User: The target is the ribonuclease P protein component from Sediminitomix flava.

Target sequence: MFTEGSSVFSYPFKLYYLPSSQSSETTSFVYPEFLVSVSKRNFKHAVDRNRIKRMIRENYRLHKAILEESGTSLHAIGVVYVGKKIEPFDLMDRKLRKLLYTLGEKA

Starting minibinder: QKKKKKKKLKALKKKKKKKGGEEEEEELEELELLEELSEEERIFYAFFIFLMRMIVALKRSKKLSRKERERMIKSLREFAKKFEEKLDSQ

Advisor: All structures here, and all reported gains, losses and ties, are computed estimates rather than measurements.

User: What happens with asparagine in place of the binder's Glu30 and arginine in place of Ile73? Glu30 lies against the target's Phe9 and forms a salt bridge with its Lys14; Ile73 has no consistent contact.

Advisor: The variant ranks far worse than the start, which remains the template for further edits. No reliable complex is predicted. Neutral asparagine cannot keep the salt bridge, a plausible cost, though the arginine may also contribute.

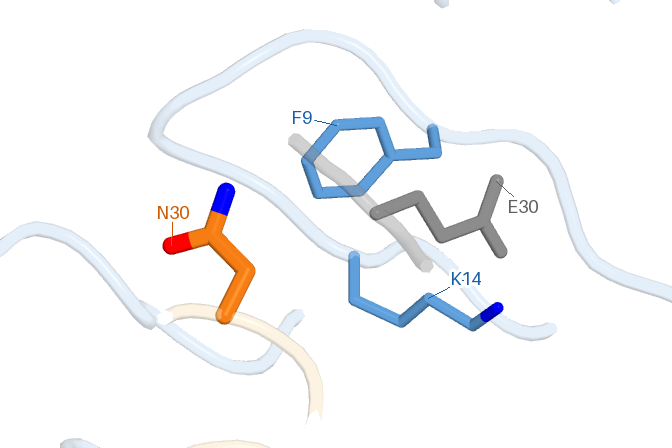
Asparagine (orange) in place of the binder's Glu30 (gray), with the target's Phe9 and Lys14 (blue). In every panel, a dashed line is a polar contact in that particular model; the discussion ignores those that don't recur across predictions.

User: How about valine in place of Leu33 and asparagine in place of Asp88? Leu33 touches the target's Phe9 and Val82, and Asp88 its Lys40.

Advisor: It ranks about the same, so the template stays. The shorter Val33 reaches only the target's Val82, while Asn88 stays against Lys40 and adds a hydrogen bond to it through its own backbone. Small losses and gains may cancel.

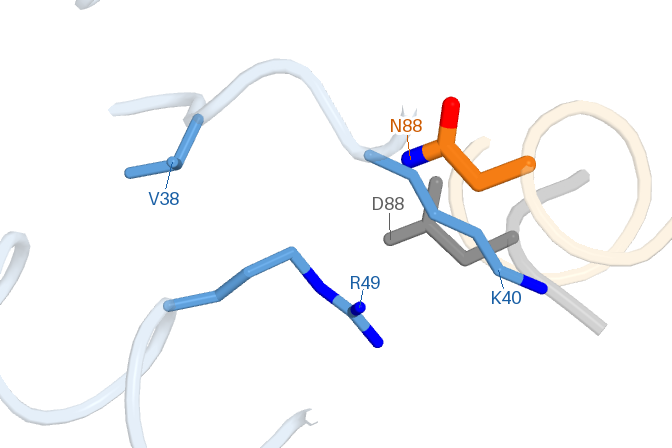
Asparagine in place of Asp88, with the target's Val38, Lys40 and Arg49.

User: And serine in place of Glu30, the partner of the target's Phe9 and Lys14, with alanine in place of the noncontacting Ile73?

Advisor: This ranks far worse, with no dependable binding arrangement, and is dropped. Both replacements for Glu30 remove its charge, suggesting that pairing with the target's Lys14 matters. However, Ile73 changes both times and might support the binder's fold.

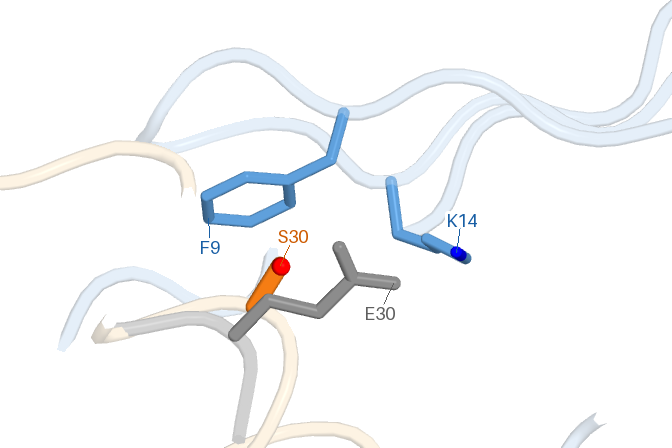
Serine in place of Glu30, with the target's Phe9 and Lys14.

User: What about aspartate in place of Glu29, valine in place of Leu33 and arginine in place of Lys59? On the target, Glu29 touches Tyr11, Leu33 touches Phe9 and Val82, and Lys59 pairs with Glu33.

Advisor: The variant ranks better and becomes the template. Asp29 and Val33 both meet the target's Phe9 and Tyr11, Val33 retains Val82, and Arg59 preserves the salt bridge. Shorter side chains may let the binder's second helix settle against those rings, but no edit can be credited alone.

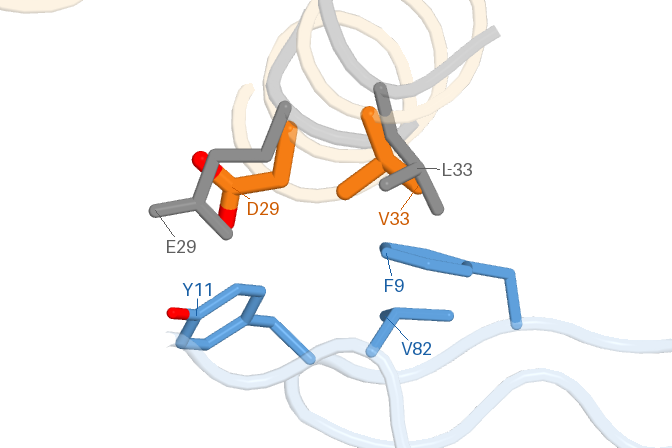
Valine in place of Leu33 and aspartate in place of Glu29, with the target's Phe9, Tyr11 and Val82.

User: Take aspartate in place of Glu26, arginine in place of Ile55 and asparagine in place of Val56. Glu26 hydrogen-bonds to the target's Ser10 and Tyr11 backbone and pairs with Lys95 and Lys98. Ile55 rests on the target's Glu33 and Leu35, and Val56 on its His75.

Advisor: That ranks far worse and is set aside, with no trustworthy placement on the target. Aspartate keeps the charge, so the likelier trouble is putting polar groups where the binder's third helix makes nonpolar contacts.

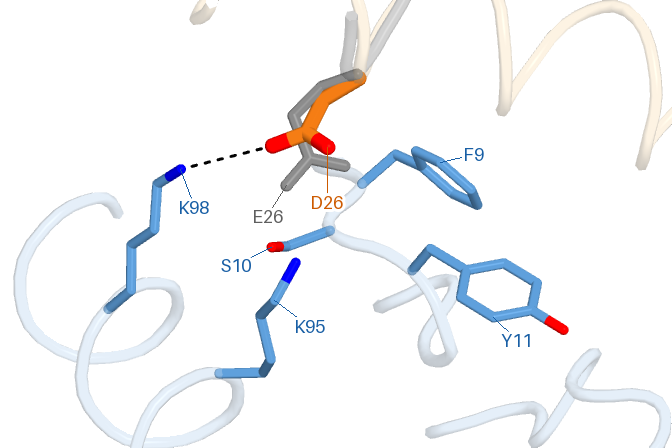
Aspartate in place of Glu26, with the target's Phe9, Ser10, Tyr11, Lys95 and Lys98.

User: Suppose aspartate in place of Glu26 comes with valine in place of Met52? Glu26 has those same partners, and Met52 spreads across the target's Tyr16 to Leu18, Leu35, and Ala76 to Gly78.

Advisor: This one ranks better, and both edits carry forward. Asp26 keeps the glutamate's contacts, which points to positions 55 and 56 for the previous setback. Val52 touches only the target's Ala76, but the binder's Phe48 gains the target's Val79 and Ile55 gains Ala76. Less bulk may let these neighbours sit closer.

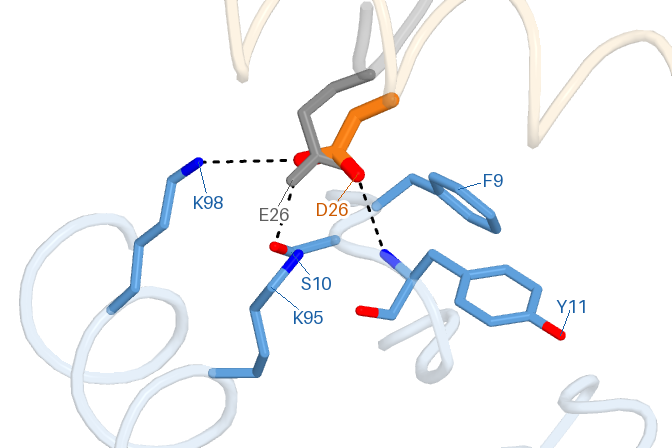
Aspartate in place of Glu26, with the target's Ser10, Tyr11, Lys95 and Lys98.

User: What of leucine in place of Tyr45 and glutamate in place of Phe48? Tyr45 touches the target's Val80, and Phe48 covers its Tyr16, Leu35 to Ser37, and Gly78 to Val80.

Advisor: The pair ranks far worse and yields no credible complex, so the template stands. Burying a charge on that largely nonpolar sheet is probably costly, and losing the tyrosine ring may add to it.

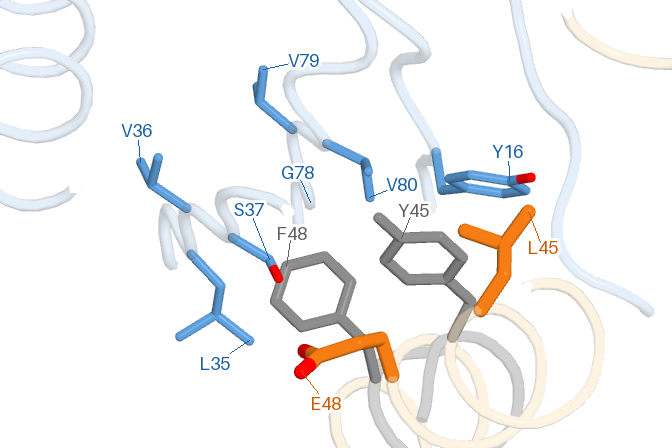
Glutamate in place of Phe48 and leucine in place of Tyr45, with the target's Tyr16, Leu35, Ser37 and Val80.

User: And serine in place of Glu30 with aspartate in place of Glu41? Glu30 still meets the target's Phe9 and Lys14, while Glu41 hydrogen-bonds to its Ser39 and pairs with its Arg41.

Advisor: Far worse is how it ranks, and it is discarded. The prediction finds no convincing fit even with Ile73 intact, strengthening the case for Glu30. The shorter Asp41 might also fall short of its partners.

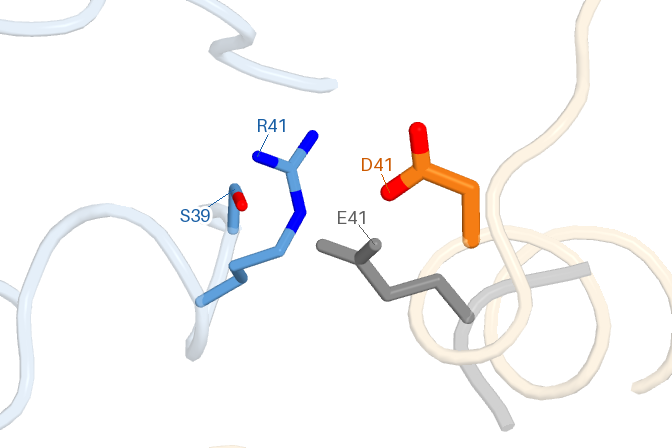
Aspartate in place of Glu41, with the target's Ser39 and Arg41.

User: Consider alanine in place of Glu36 and glutamate in place of Tyr45. Glu36 pairs with the target's Lys84 and bonds to its Arg41 through the binder's backbone; Tyr45 leans on the target's Val80.

Advisor: The variant ranks far worse, leaving the template unchanged, and how it would dock is unclear. It removes a salt bridge and puts a charge beside a nonpolar valine. Either could be responsible.

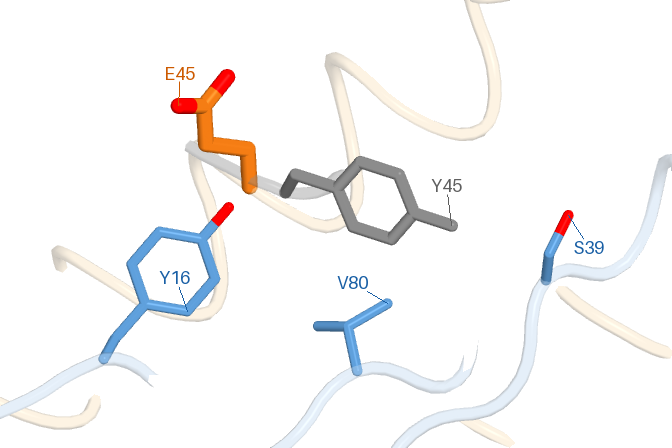
Glutamate in place of Tyr45, with the target's Tyr16, Ser39 and Val80.

User: What about tyrosine in place of Phe44, which touches the target's Ser37, and leucine in place of Ile73, now against the target's Glu33?

Advisor: The ranking is essentially level, and neither edit is kept. Tyr44 adds a hydrogen bond to the target's Ser37, but the binder's Glu84 loses its own, and Leu73 has no lasting contact. Exchanging one bond for another probably gains little.

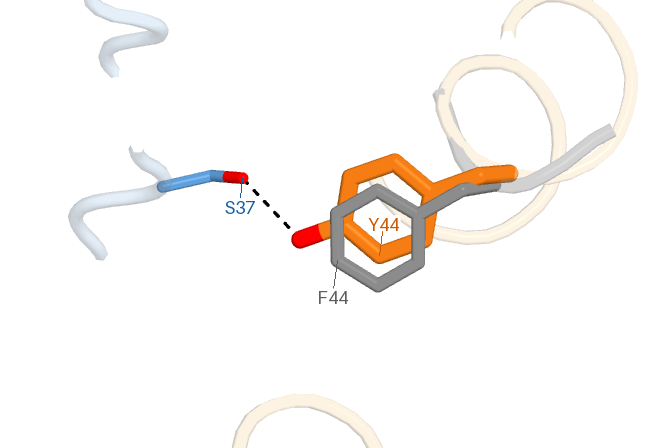
Tyrosine in place of Phe44, with the target's Ser37.

User: How does glutamate in place of Arg77 fare with arginine in place of Gln90? Arg77 pairs with the target's Glu33, bonds to its Phe34 backbone and touches Leu35. Gln90 only grazes the target's Lys40.

Advisor: It ranks far worse, without a reliable bound structure, so the template holds. Both edits bring like charges together. The reversal at 77 seems the larger problem, since it also removes a salt bridge and a hydrogen bond donor.

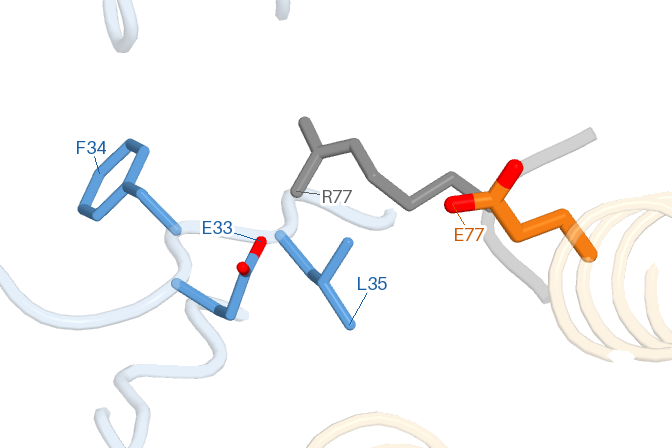
Glutamate in place of Arg77, with the target's Glu33, Phe34 and Leu35.

User: And tyrosine in place of Asp29, which meets the target's Phe9 and Tyr11, with histidine in place of Ala80, which has no regular partner?

Advisor: This ranks better and is the new template. Tyr29 lies against the target's Tyr11 and Val82 and hydrogen-bonds to the Val82 backbone, while His80 reaches Leu35. The larger rings may fill unused space, outweighing the salt bridges that the binder's Glu22 and Asp26 lose with the target's Lys98.

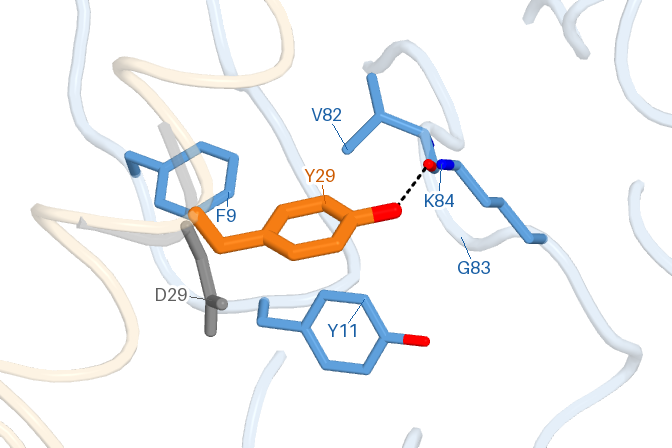
Tyrosine in place of Asp29, with the target's Phe9, Tyr11, Val82 and Lys84.

User: What happens with valine in place of Leu76 and asparagine in place of Asp88? Leu76 makes no consistent contact; Asp88 now touches the target's Ala46 and pairs with its Arg49.

Advisor: The variant ranks better and takes over as template. Val76 stays off the target. Asn88 hydrogen-bonds to the backbone of the target's Val38 and Lys40 and touches Ser39 and Arg49. An amide can both donate and accept hydrogen bonds, which may suit this loop. Yet an earlier variant with Asn88 only tied, so any benefit may depend on its surroundings or on Val76.

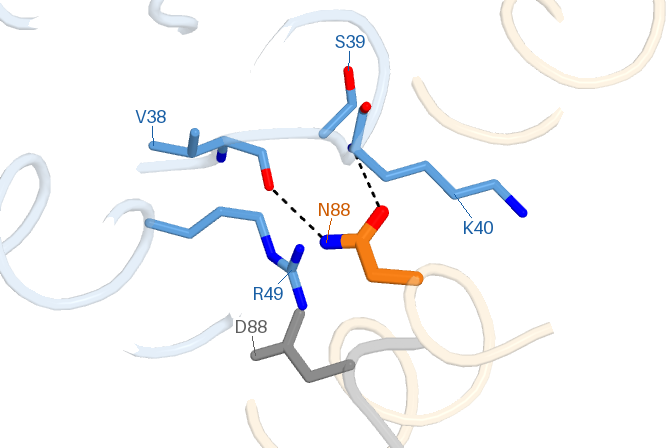
Asparagine in place of Asp88, with the target's Val38, Ser39, Lys40 and Arg49.

User: Take glutamate in place of Leu34, which has no stable contact, and glutamate in place of Arg60, which rests on the target's His75.

Advisor: Together they rank far worse and are dropped, with no well-defined complex. Glutamate at 60 may suit the histidine's surroundings poorly, or a charge at 34 may disturb the binder's own packing.

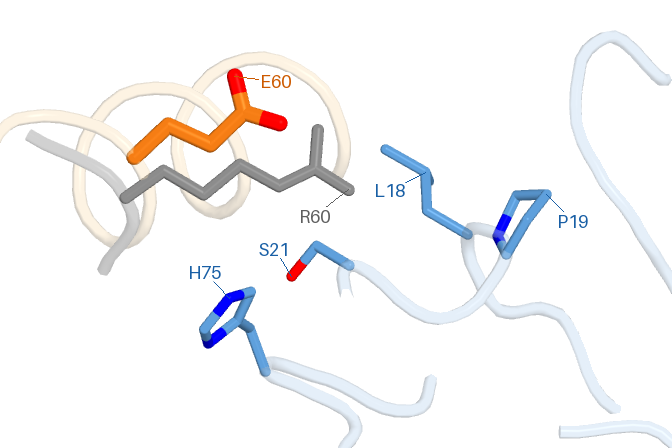
Glutamate in place of Arg60, with the target's Leu18, Pro19, Ser21 and His75.

User: What about methionine in place of Leu37, leucine in place of Phe48 and isoleucine in place of Val52? On the target, Leu37 brushes Arg41, Phe48 spans Leu35 to Ser37 and Gly78 to Val80, and Val52 touches Tyr16 and Ala76.

Advisor: It ranks worse, so the template stays. Met37 and Ile52 keep their predecessors' contacts, but Leu48 holds only the target's Leu35 and Gly78. Being nonpolar is apparently not enough here: the broad, flat ring probably covers the sheet better.

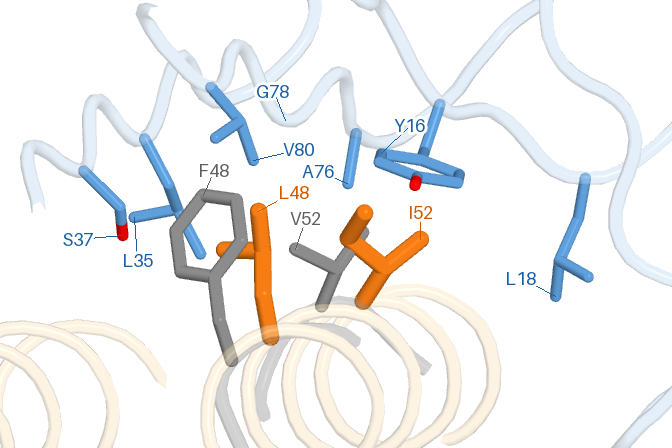
Leucine in place of Phe48 and isoleucine in place of Val52, with the target's Tyr16, Leu35, Ala76, Gly78 and Val80.

User: And glycine in place of Lys19, proline in place of Glu39 and histidine in place of Tyr45? Only Tyr45 has steady contacts, touching the target's Val80 and hydrogen-bonding to its Ser39.

Advisor: This ranks worse and is not kept. His45 retains the target's Val80 and bonds to Tyr16, but loses Ser39, perhaps through shorter reach. Gly19 and Pro39 remain away from the target, though they could alter the binder's backbone.

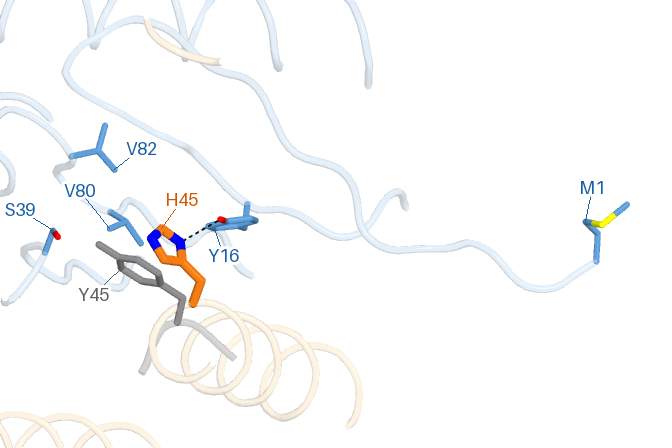
Histidine in place of Tyr45, with the target's Tyr16, Ser39 and Val80.

User: How about histidine in place of Arg42, which touches the target's Met1, with glutamate in place of Arg60, beside its His75?

Advisor: The variant ranks far worse and has no dependable docked structure, so the template remains. Glu60 is common to this variant and the one with Glu34, making it the likelier cause, although the lost histidine contact hardly explains so large a drop.

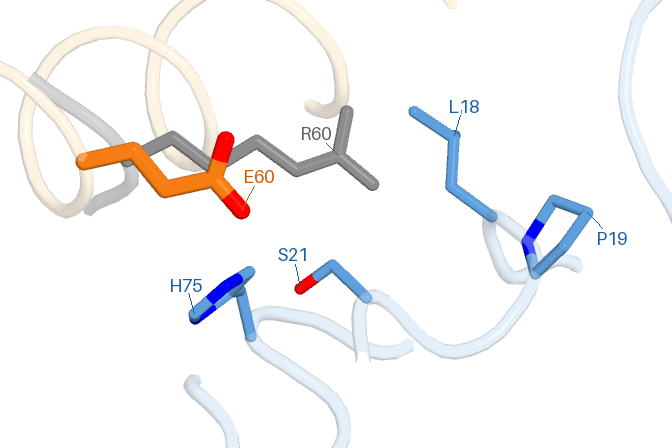
Glutamate in place of Arg60, with the target's Leu18, Pro19, Ser21 and His75.

User: Which design comes out best overall?

Advisor: The template carrying Asp26, Tyr29, Val33, Val52, Arg59, Val76, His80 and Asn88. It ranks far better than the start, with a confidently predicted interface.

Its sequence: QKKKKKKKLKALKKKKKKKGGEEEEDELYELEVLEELSEEERIFYAFFIFLVRMIVALRRSKKLSRKERERMIKSVREFHKKFEEKLNSQ

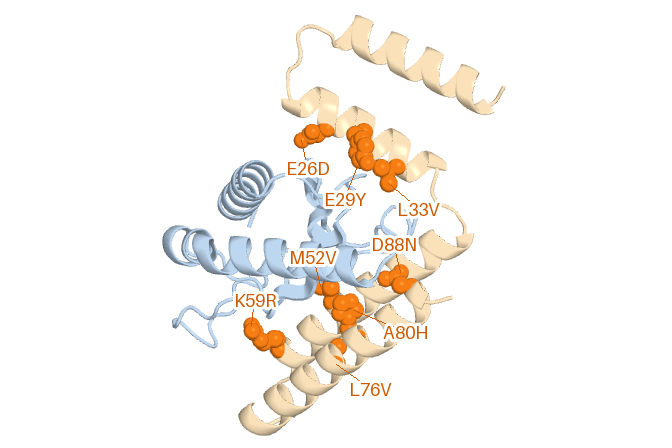
The final complex, with the target pale blue, the binder pale orange and side chains that differ from the start as orange spheres.

User: What does this target want from a binder?

Advisor: The predictions favor a helix laid across its sheet. Binder Phe48 covers the target's Leu35 to Ser37 and Gly78 to Val80, Tyr45 reaches Ser39 and Val80, and compact nonpolar residues at binder positions 52, 55 and 56 extend the contact toward the target's Ala76 and His75.

Around that core, they favor acids at binder positions 26, 30 and 41, facing the target's Lys95, Lys14 and Arg41. Arginines at 59 and 77 pair with the target's Glu33, and one at 60 rests on His75. Binder Tyr29, Glu84 and Asn88 supply hydrogen bonds to the target's backbone.

They disfavor charges in the nonpolar core, smaller side chains at 45 or 48, loss of the acid at 30, and charge reversal at 60 or 77. Because every variant combines edits, each of these preferences is an inference.